Substitutions in a minibinder against a Burkholderia multivorans transcriptional regulator

The target is a transcriptional regulator from Burkholderia multivorans.

Target sequence: MATKRSQKIPPPQRVEGIVFHVALHFDRWVEVIGVPFEHRGRTWAIHRSTLSDPHTPALYSVSDVETGRSLGHIMEPSIDGARTTAIQIIDRATPEQWTEFFRVAKPRARARTASA

Starting minibinder sequence: MISGSLFPMISDEDVEKIAKKMEKIAELVKAGKEEKAARKIRRIYRKNPDAVIEYADYLYGLRGELSEKKRRLLKVIRRVILEEFAQ

Predicted complex (target, then binder):
Amino acid sequence: MATKRSQKIPPPQRVEGIVFHVALHFDRWVEVIGVPFEHRGRTWAIHRSTLSDPHTPALYSVSDVETGRSLGHIMEPSIDGARTTAIQIIDRATPEQWTEFFRVAKPRARARTASA
Amino acid sequence: MISGSLFPMISDEDVEKIAKKMEKIAELVKAGKEEKAARKIRRIYRKNPDAVIEYADYLYGLRGELSEKKRRLLKVIRRVILEEFAQ
Repeated sequence: MATKRSQKIPPPQRVEGIVFHVALHFDRWVEVIGVPFEHRGRTWAIHRSTLSDPHTPALYSVSDVETGRSLGHIMEPSIDGARTTAIQIIDRATPEQWTEFFRVAKPRARARTASA
Repeated sequence: MISGSLFPMISDEDVEKIAKKMEKIAELVKAGKEEKAARKIRRIYRKNPDAVIEYADYLYGLRGELSEKKRRLLKVIRRVILEEFAQ
């Protein structure tokens, strides 16, 4: 084929999803589907931001799957961008920040319950 | 794009304080004064971005239960957050 593609759309990628719950205030949570990854001994997932709506381009956030707690309000336009930003945030976390992040939010998310 | 805290620690009480401020602003939105509302929201956001974002997340989680006033307020809050993120 001699003709180049004009839009250079990336080919589709197959990913596995995980269904889990993002923690909200006042003992509420919202079910999301995300692309999981492992970093620093935790399972994280990239998911649609709760600030997205159907009429705007998708934005992605990252949350800890077990607790449902979201990282530093990530709002990236791509899954790879959200993952990269999350890794940078996690790598910069002090031991004190790390401990505080998990101490408060621990009991709310159950990825296994949602997937089964 | 991140407000200054990598791991925000926002309590229910912090969000409740935001909610009280937002009740007054919701009346501006209902009255059609969205630009005035957006300016007030932006000022609150710049002082405590994490709390405003987490309030917006909470409203989003309630979206099927929100009054029309609160649905409109959520739209203005999200607009402000996204504008501040994009700068």

All structures and binding effects described here are predicted by computation, not measured experimentally.

The starting design is the first template, the best design so far against which each variant is judged. The first variant changes binder arginine 78 to histidine in helix 4, where arginine touches target Leu51 and forms a salt bridge with Asp53. The substitution is predicted to be neutral, so the template stays. Histidine retains only the Leu51 contact, suggesting that the salt bridge is dispensable.

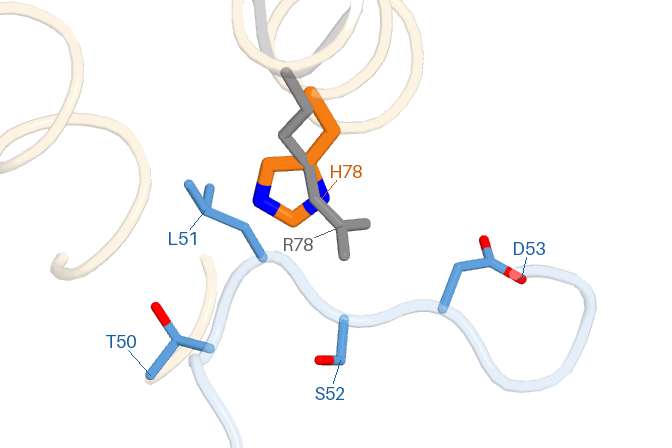
Arginine 78 (gray) to histidine (orange), beside target Leu51 and Asp53 (blue). In every panel, a dashed line is a polar contact in that particular model; the description keeps to bonds found in a majority of the models.

The next variant changes serine 5 and phenylalanine 7 to threonine, tyrosine 58 to leucine and tyrosine 60 to asparagine. Loop residue Phe7 lies against the target's largely hydrophobic patch of Leu71, Ile89, Ala93, Gln97, Trp98 and Phe101; in helix 3, Tyr58 touches target Phe26 and Arg28, and Tyr60 touches Thr50. Predicted affinity holds steady, and the variant is set aside. Thr7 leaves the patch, but binder Leu6 moves in, perhaps compensating.

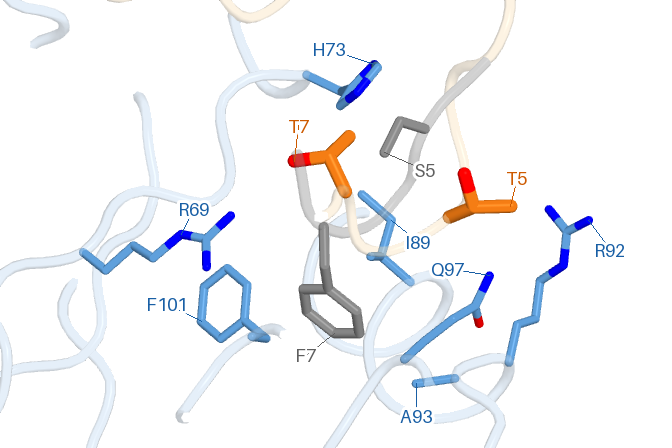
Phenylalanine 7 and serine 5 to threonine, with target Arg69, His73, Ile89 and Phe101.

Leucine 6 to glutamine replaces a loop residue resting on target Ile89 and Arg92. This variant is expected to be a much weaker binder and is discarded. Glutamine only grazes Ile89, probably because its amide is too polar for that surface.

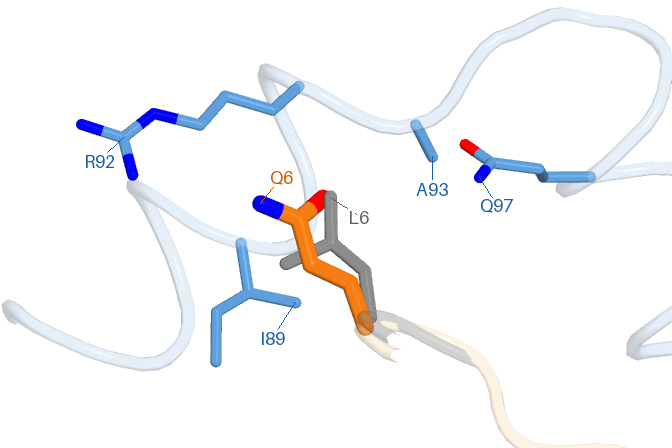
Leucine 6 to glutamine, near target Ile89 and Arg92.

Methionine 1 to tyrosine and isoleucine 2 to alanine, at positions without stable contacts, accompany leucine 6 to serine and arginine 78 to phenylalanine, whose original residues touch target Ile89 and Leu51, respectively. Predicted affinity falls sharply, and the template stands. Phe78 still reaches Leu51, while Ser6 nearly loses Ile89. Given the glutamine result, a polar residue at position 6 is the likeliest cause.

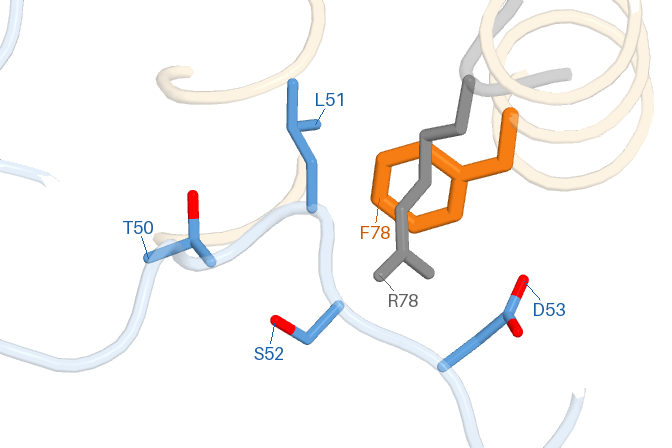
Arginine 78 to phenylalanine, beside target Leu51 and Asp53.

Another variant combines phenylalanine 7 to tyrosine, aspartate 50 to lysine, leucine 62 to tryptophan and phenylalanine 85 to leucine. The original residues meet the target's hydrophobic patch, His73, Arg28 and Met75, respectively. The set is predicted to be neutral and is not adopted. The binder shifts, Lys50 lacks aspartate's hydrogen bond, and Tyr7 moves to target His73. Binder Leu6 again enters the patch, possibly offsetting these losses.

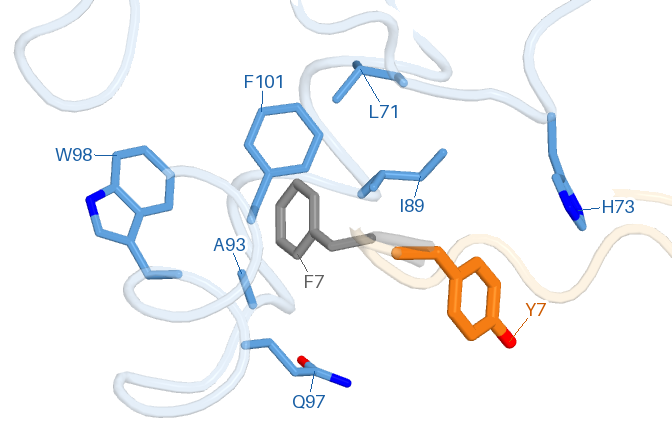
Phenylalanine 7 to tyrosine, with target Leu71, His73, Trp98 and Phe101.

Proline 8 to glycine alters a loop residue that touches target Gly72 and hydrogen-bonds through its backbone to Arg69. The substitution is expected to hurt and is dropped. Glycine holds neither contact, and its flexibility may loosen the loop.

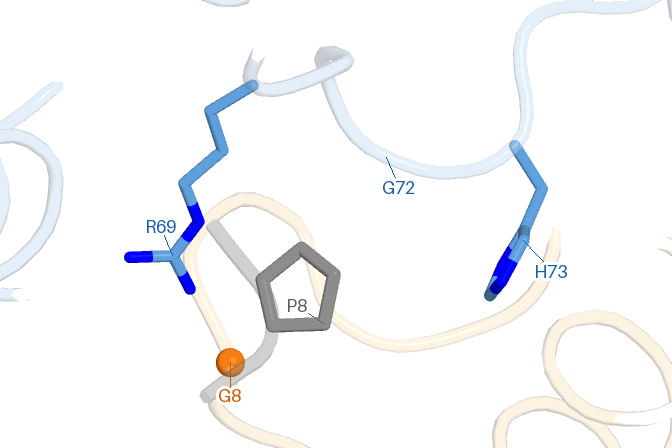
Proline 8 to glycine, near target Arg69, Gly72 and His73.

In helix 3, leucine 62 to valine shortens a side chain lying against target Arg28. This is predicted to boost binding, and the variant becomes the template. Valine still touches Arg28, while binder Glu54 gains contact with target His73. The smaller residue may let the helix settle better, though the contacts offer no clear explanation.

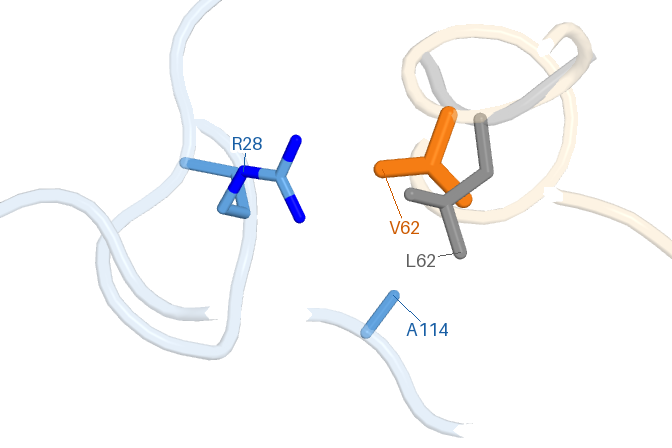
Leucine 62 to valine, with target Arg28 and Ala114.

Glutamate 54 to tyrosine replaces a helix 3 residue that hydrogen-bonds to target His25 and His73. Predicted affinity drops steeply, and the variant is rejected. No reliable bound arrangement emerges; a bulky ring presumably cannot replace the carboxylate between the histidines.

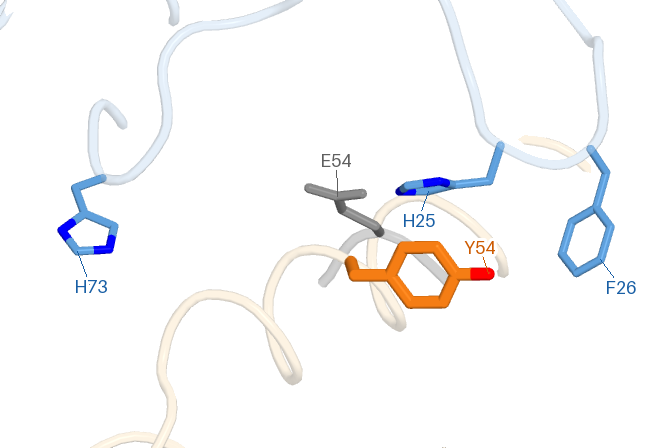
Glutamate 54 to tyrosine, with target His25, Phe26 and His73.

Glycine 61 to phenylalanine adds a ring where helix 3 just brushes target Leu24. It is predicted to be strongly deleterious and is not kept. The ring reaches target Leu24, Arg28, Trp29 and Val30, but binder Leu6 loses its hold on Gly72 and Ile89, and binder Ile53 leaves His73. The added bulk may wedge the partners apart.

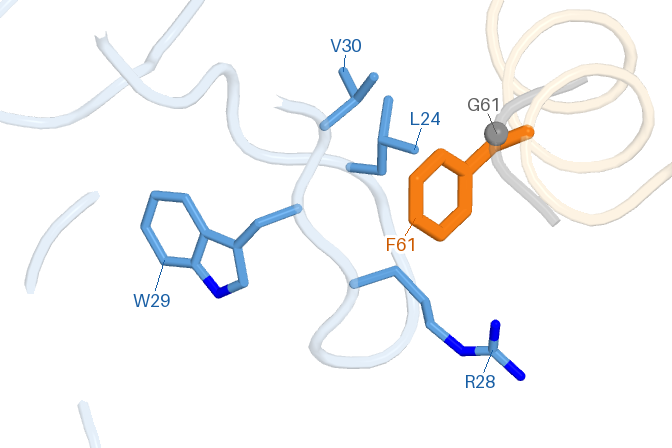
Glycine 61 to phenylalanine, against target Leu24, Arg28, Trp29 and Val30.

Aspartate 12 to lysine reverses the charge of a helix 1 residue that hydrogen-bonds to target His25 and the Phe26 backbone. A much weaker binder is expected, so aspartate stays. Lysine makes no lasting contact, suggesting that this site needs a short hydrogen-bond acceptor.

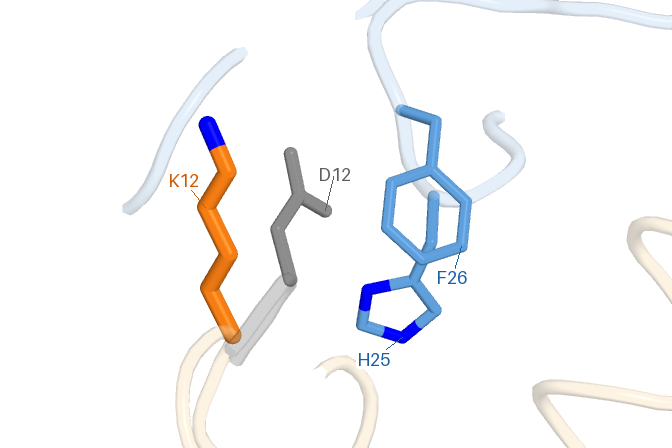
Aspartate 12 to lysine, near target His25 and Phe26.

Phenylalanine 7 to valine, tyrosine 58 to isoleucine, glutamate 65 to serine and phenylalanine 85 to leucine come together. The old residues engage the target's hydrophobic patch, Phe26 and Arg28, Arg28 by a salt bridge, and Met75, respectively. The combination is predicted to diminish binding greatly and is abandoned. The binder shifts, Val7 retains only target Phe101, and positions 58 and 65 both release Arg28. Binder Asp12 also loses its bond to His25, so several losses may contribute.

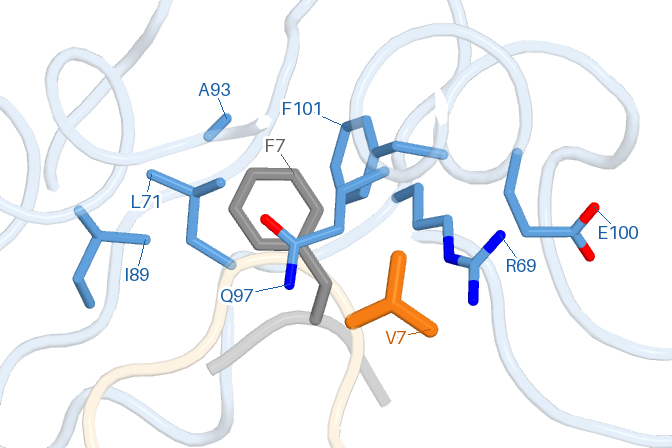
Phenylalanine 7 to valine, with target Leu71, Ile89, Gln97 and Phe101.

Glutamate 54 to threonine puts a small polar residue in place of the link between target His25 and His73. Predicted affinity falls markedly, leaving the template unchanged. Threonine touches His25 but bonds to neither histidine. With the tyrosine result, this suggests that glutamate's reach and carboxylate both matter.

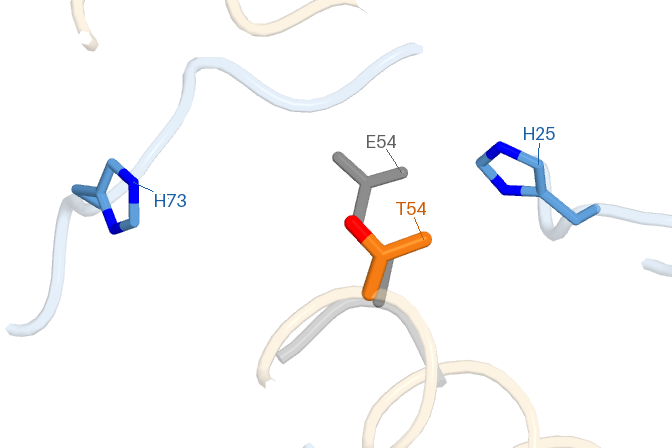
Glutamate 54 to threonine, with target His25 and His73.

A further variant changes proline 8 and valine 15 to tyrosine, aspartate 50 to asparagine and glycine 61 to valine. Pro8 and Asp50 both touch target His73, Val15 rests on His25 and Phe26, and Gly61 lies near Leu24. The set is expected to hurt badly and is discarded. No dependable complex is modelled; crowding is plausible, but no single substitution can be blamed.

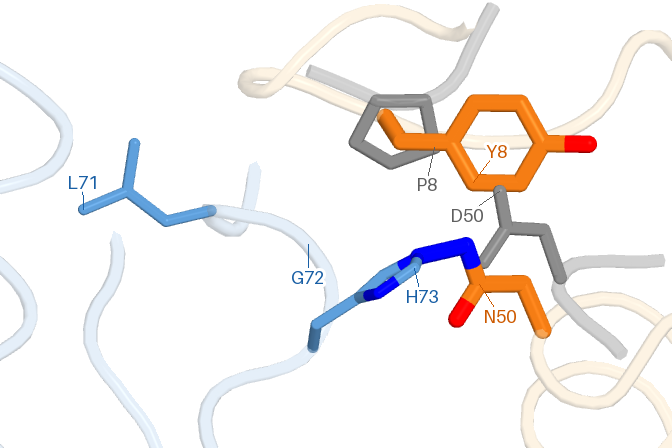
Proline 8 to tyrosine and aspartate 50 to asparagine, near target Leu71, Gly72 and His73.

Serine 5 to asparagine, leucine 6 to methionine, methionine 9 to asparagine and phenylalanine 85 to arginine follow. In the template, Ser5 grazes target Gly72, Leu6 touches Ile89 and bonds to Gly72 backbone to backbone, Met9 touches Glu100, and Phe85 touches Met75. This variant is expected to be a stronger binder and becomes the template. Met6 preserves leucine's contacts, Asn9 hydrogen-bonds to target Glu100, and Arg85 bonds to the His73 backbone while still touching Met75. The new bonds may jointly explain the gain.

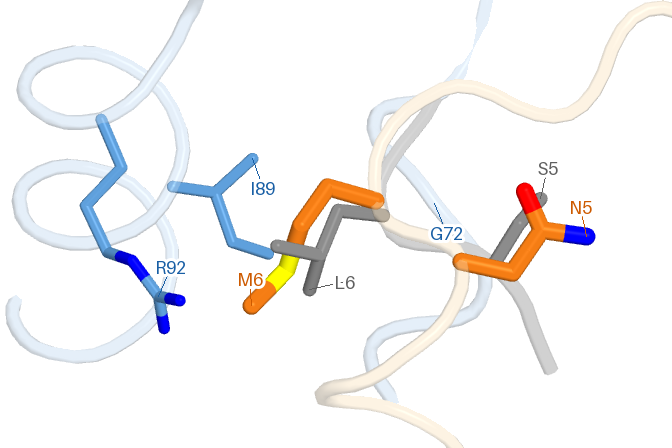
Leucine 6 to methionine and serine 5 to asparagine, near target Gly72, Ile89 and Arg92.

Methionine 6 to leucine, asparagine 9 to methionine and valine 62 to leucine restore the starting residues facing target Ile89, Glu100 and Arg28, alongside alanine 56 to leucine at the edge of target Leu51. Together they are predicted to be highly deleterious, and none is retained. Leu56 packs against Leu51, but the hydrogen bonds from binder positions 9 and 85 disappear. These losses and the reversal at position 62 probably contribute.

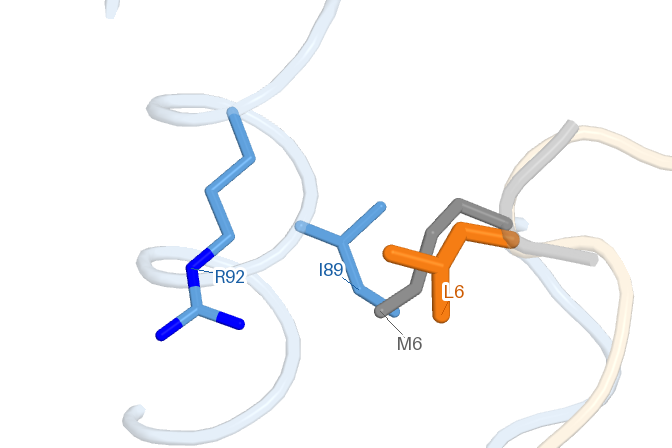
Methionine 6 to leucine, beside target Ile89 and Arg92.

The next variant changes glycine 4 to asparagine, phenylalanine 7 to isoleucine, proline 8 to valine and alanine 56 to histidine. Gly4 makes no stable contact, Phe7 covers the target's hydrophobic patch, Pro8 meets Arg69 and His73, and Ala56 skims Leu51. Predicted affinity rises, making this the template. Ile7 lies on target Gln97, Glu100 and Phe101, while binder Met6 spreads onto Leu71, Trp98 and Phe101. Val8 touches target Gly72 and His73, and His56 reaches Thr50 and Leu51. Sharing the patch between positions 6 and 7 may help, though no substitution is isolated.

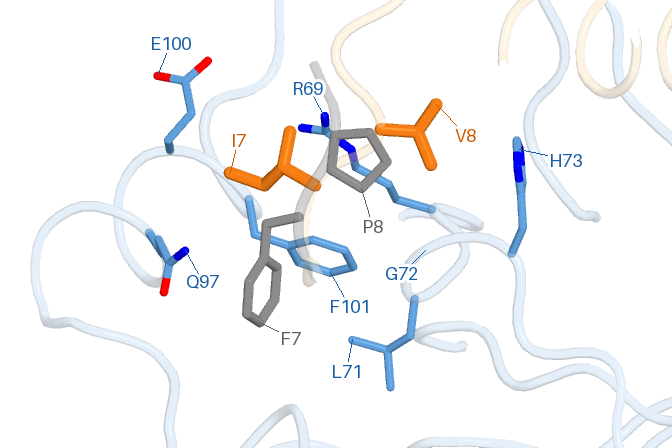
Phenylalanine 7 to isoleucine and proline 8 to valine, with target Gly72, His73, Gln97 and Phe101.

Methionine 6 to tyrosine, valine 8 to asparagine, serine 11 to threonine and valine 15 to leucine are then combined. Met6 occupies the target's patch, Val8 touches Gly72 and His73, and Ser11 and Val15 lie by His25. The set is predicted to diminish binding and is not adopted. Tyr6 keeps only target Ile89, and binder Glu54 loses His73, which probably outweighs Asn8's backbone bond to target Arg69.

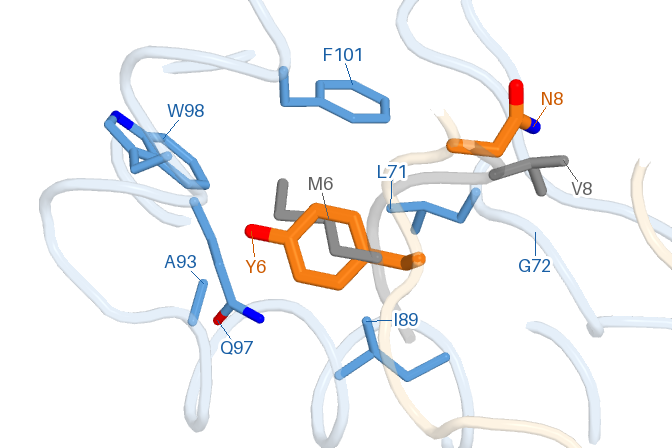
Methionine 6 to tyrosine and valine 8 to asparagine, with target Leu71, Gly72, Ile89 and Trp98.

The best design therefore carries Asn4, Asn5, Met6, Ile7, Val8, Asn9, His56, Val62 and Arg85. It is expected to be a much stronger binder than the starting design, and its interface is modelled with confidence.

Final sequence: MISNNMIVNISDEDVEKIAKKMEKIAELVKAGKEEKAARKIRRIYRKNPDAVIEYHDYLYGVRGELSEKKRRLLKVIRRVILEERAQ

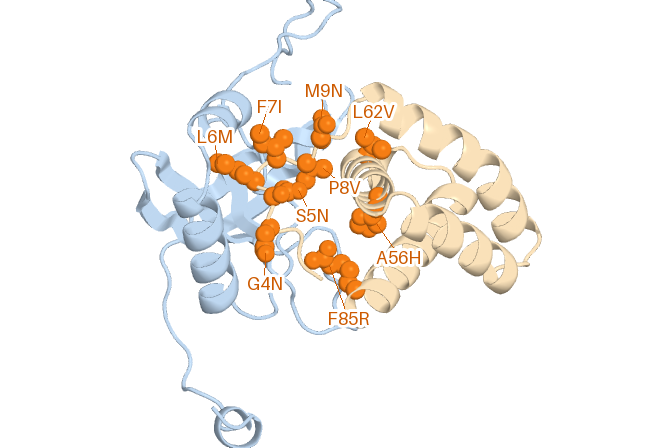
The final complex, with the target pale blue, the binder pale orange and side chains differing from the start as orange spheres.

Against this target, the predictions favor carboxylates at the histidines: binder Asp12 at target His25 and Phe26, and binder Glu54 between His25 and His73. They also favor a nonpolar, nonaromatic residue at position 6, which in the best design shares the target's Leu71, Ile89, Trp98 and Phe101 patch with binder Ile7. Small residues suit helix 3 near target Leu24 and Arg28, with glycine at 61 and valine at 62. Binder Val8, Asn9, His56 and Arg85 are supported only in combination, and the salt bridge from position 78 appears optional. The predictions argue against polar residues at 6, glycine at 8, lysine at 12, replacing Glu54, and bulk at 61, even when that bulk adds contacts.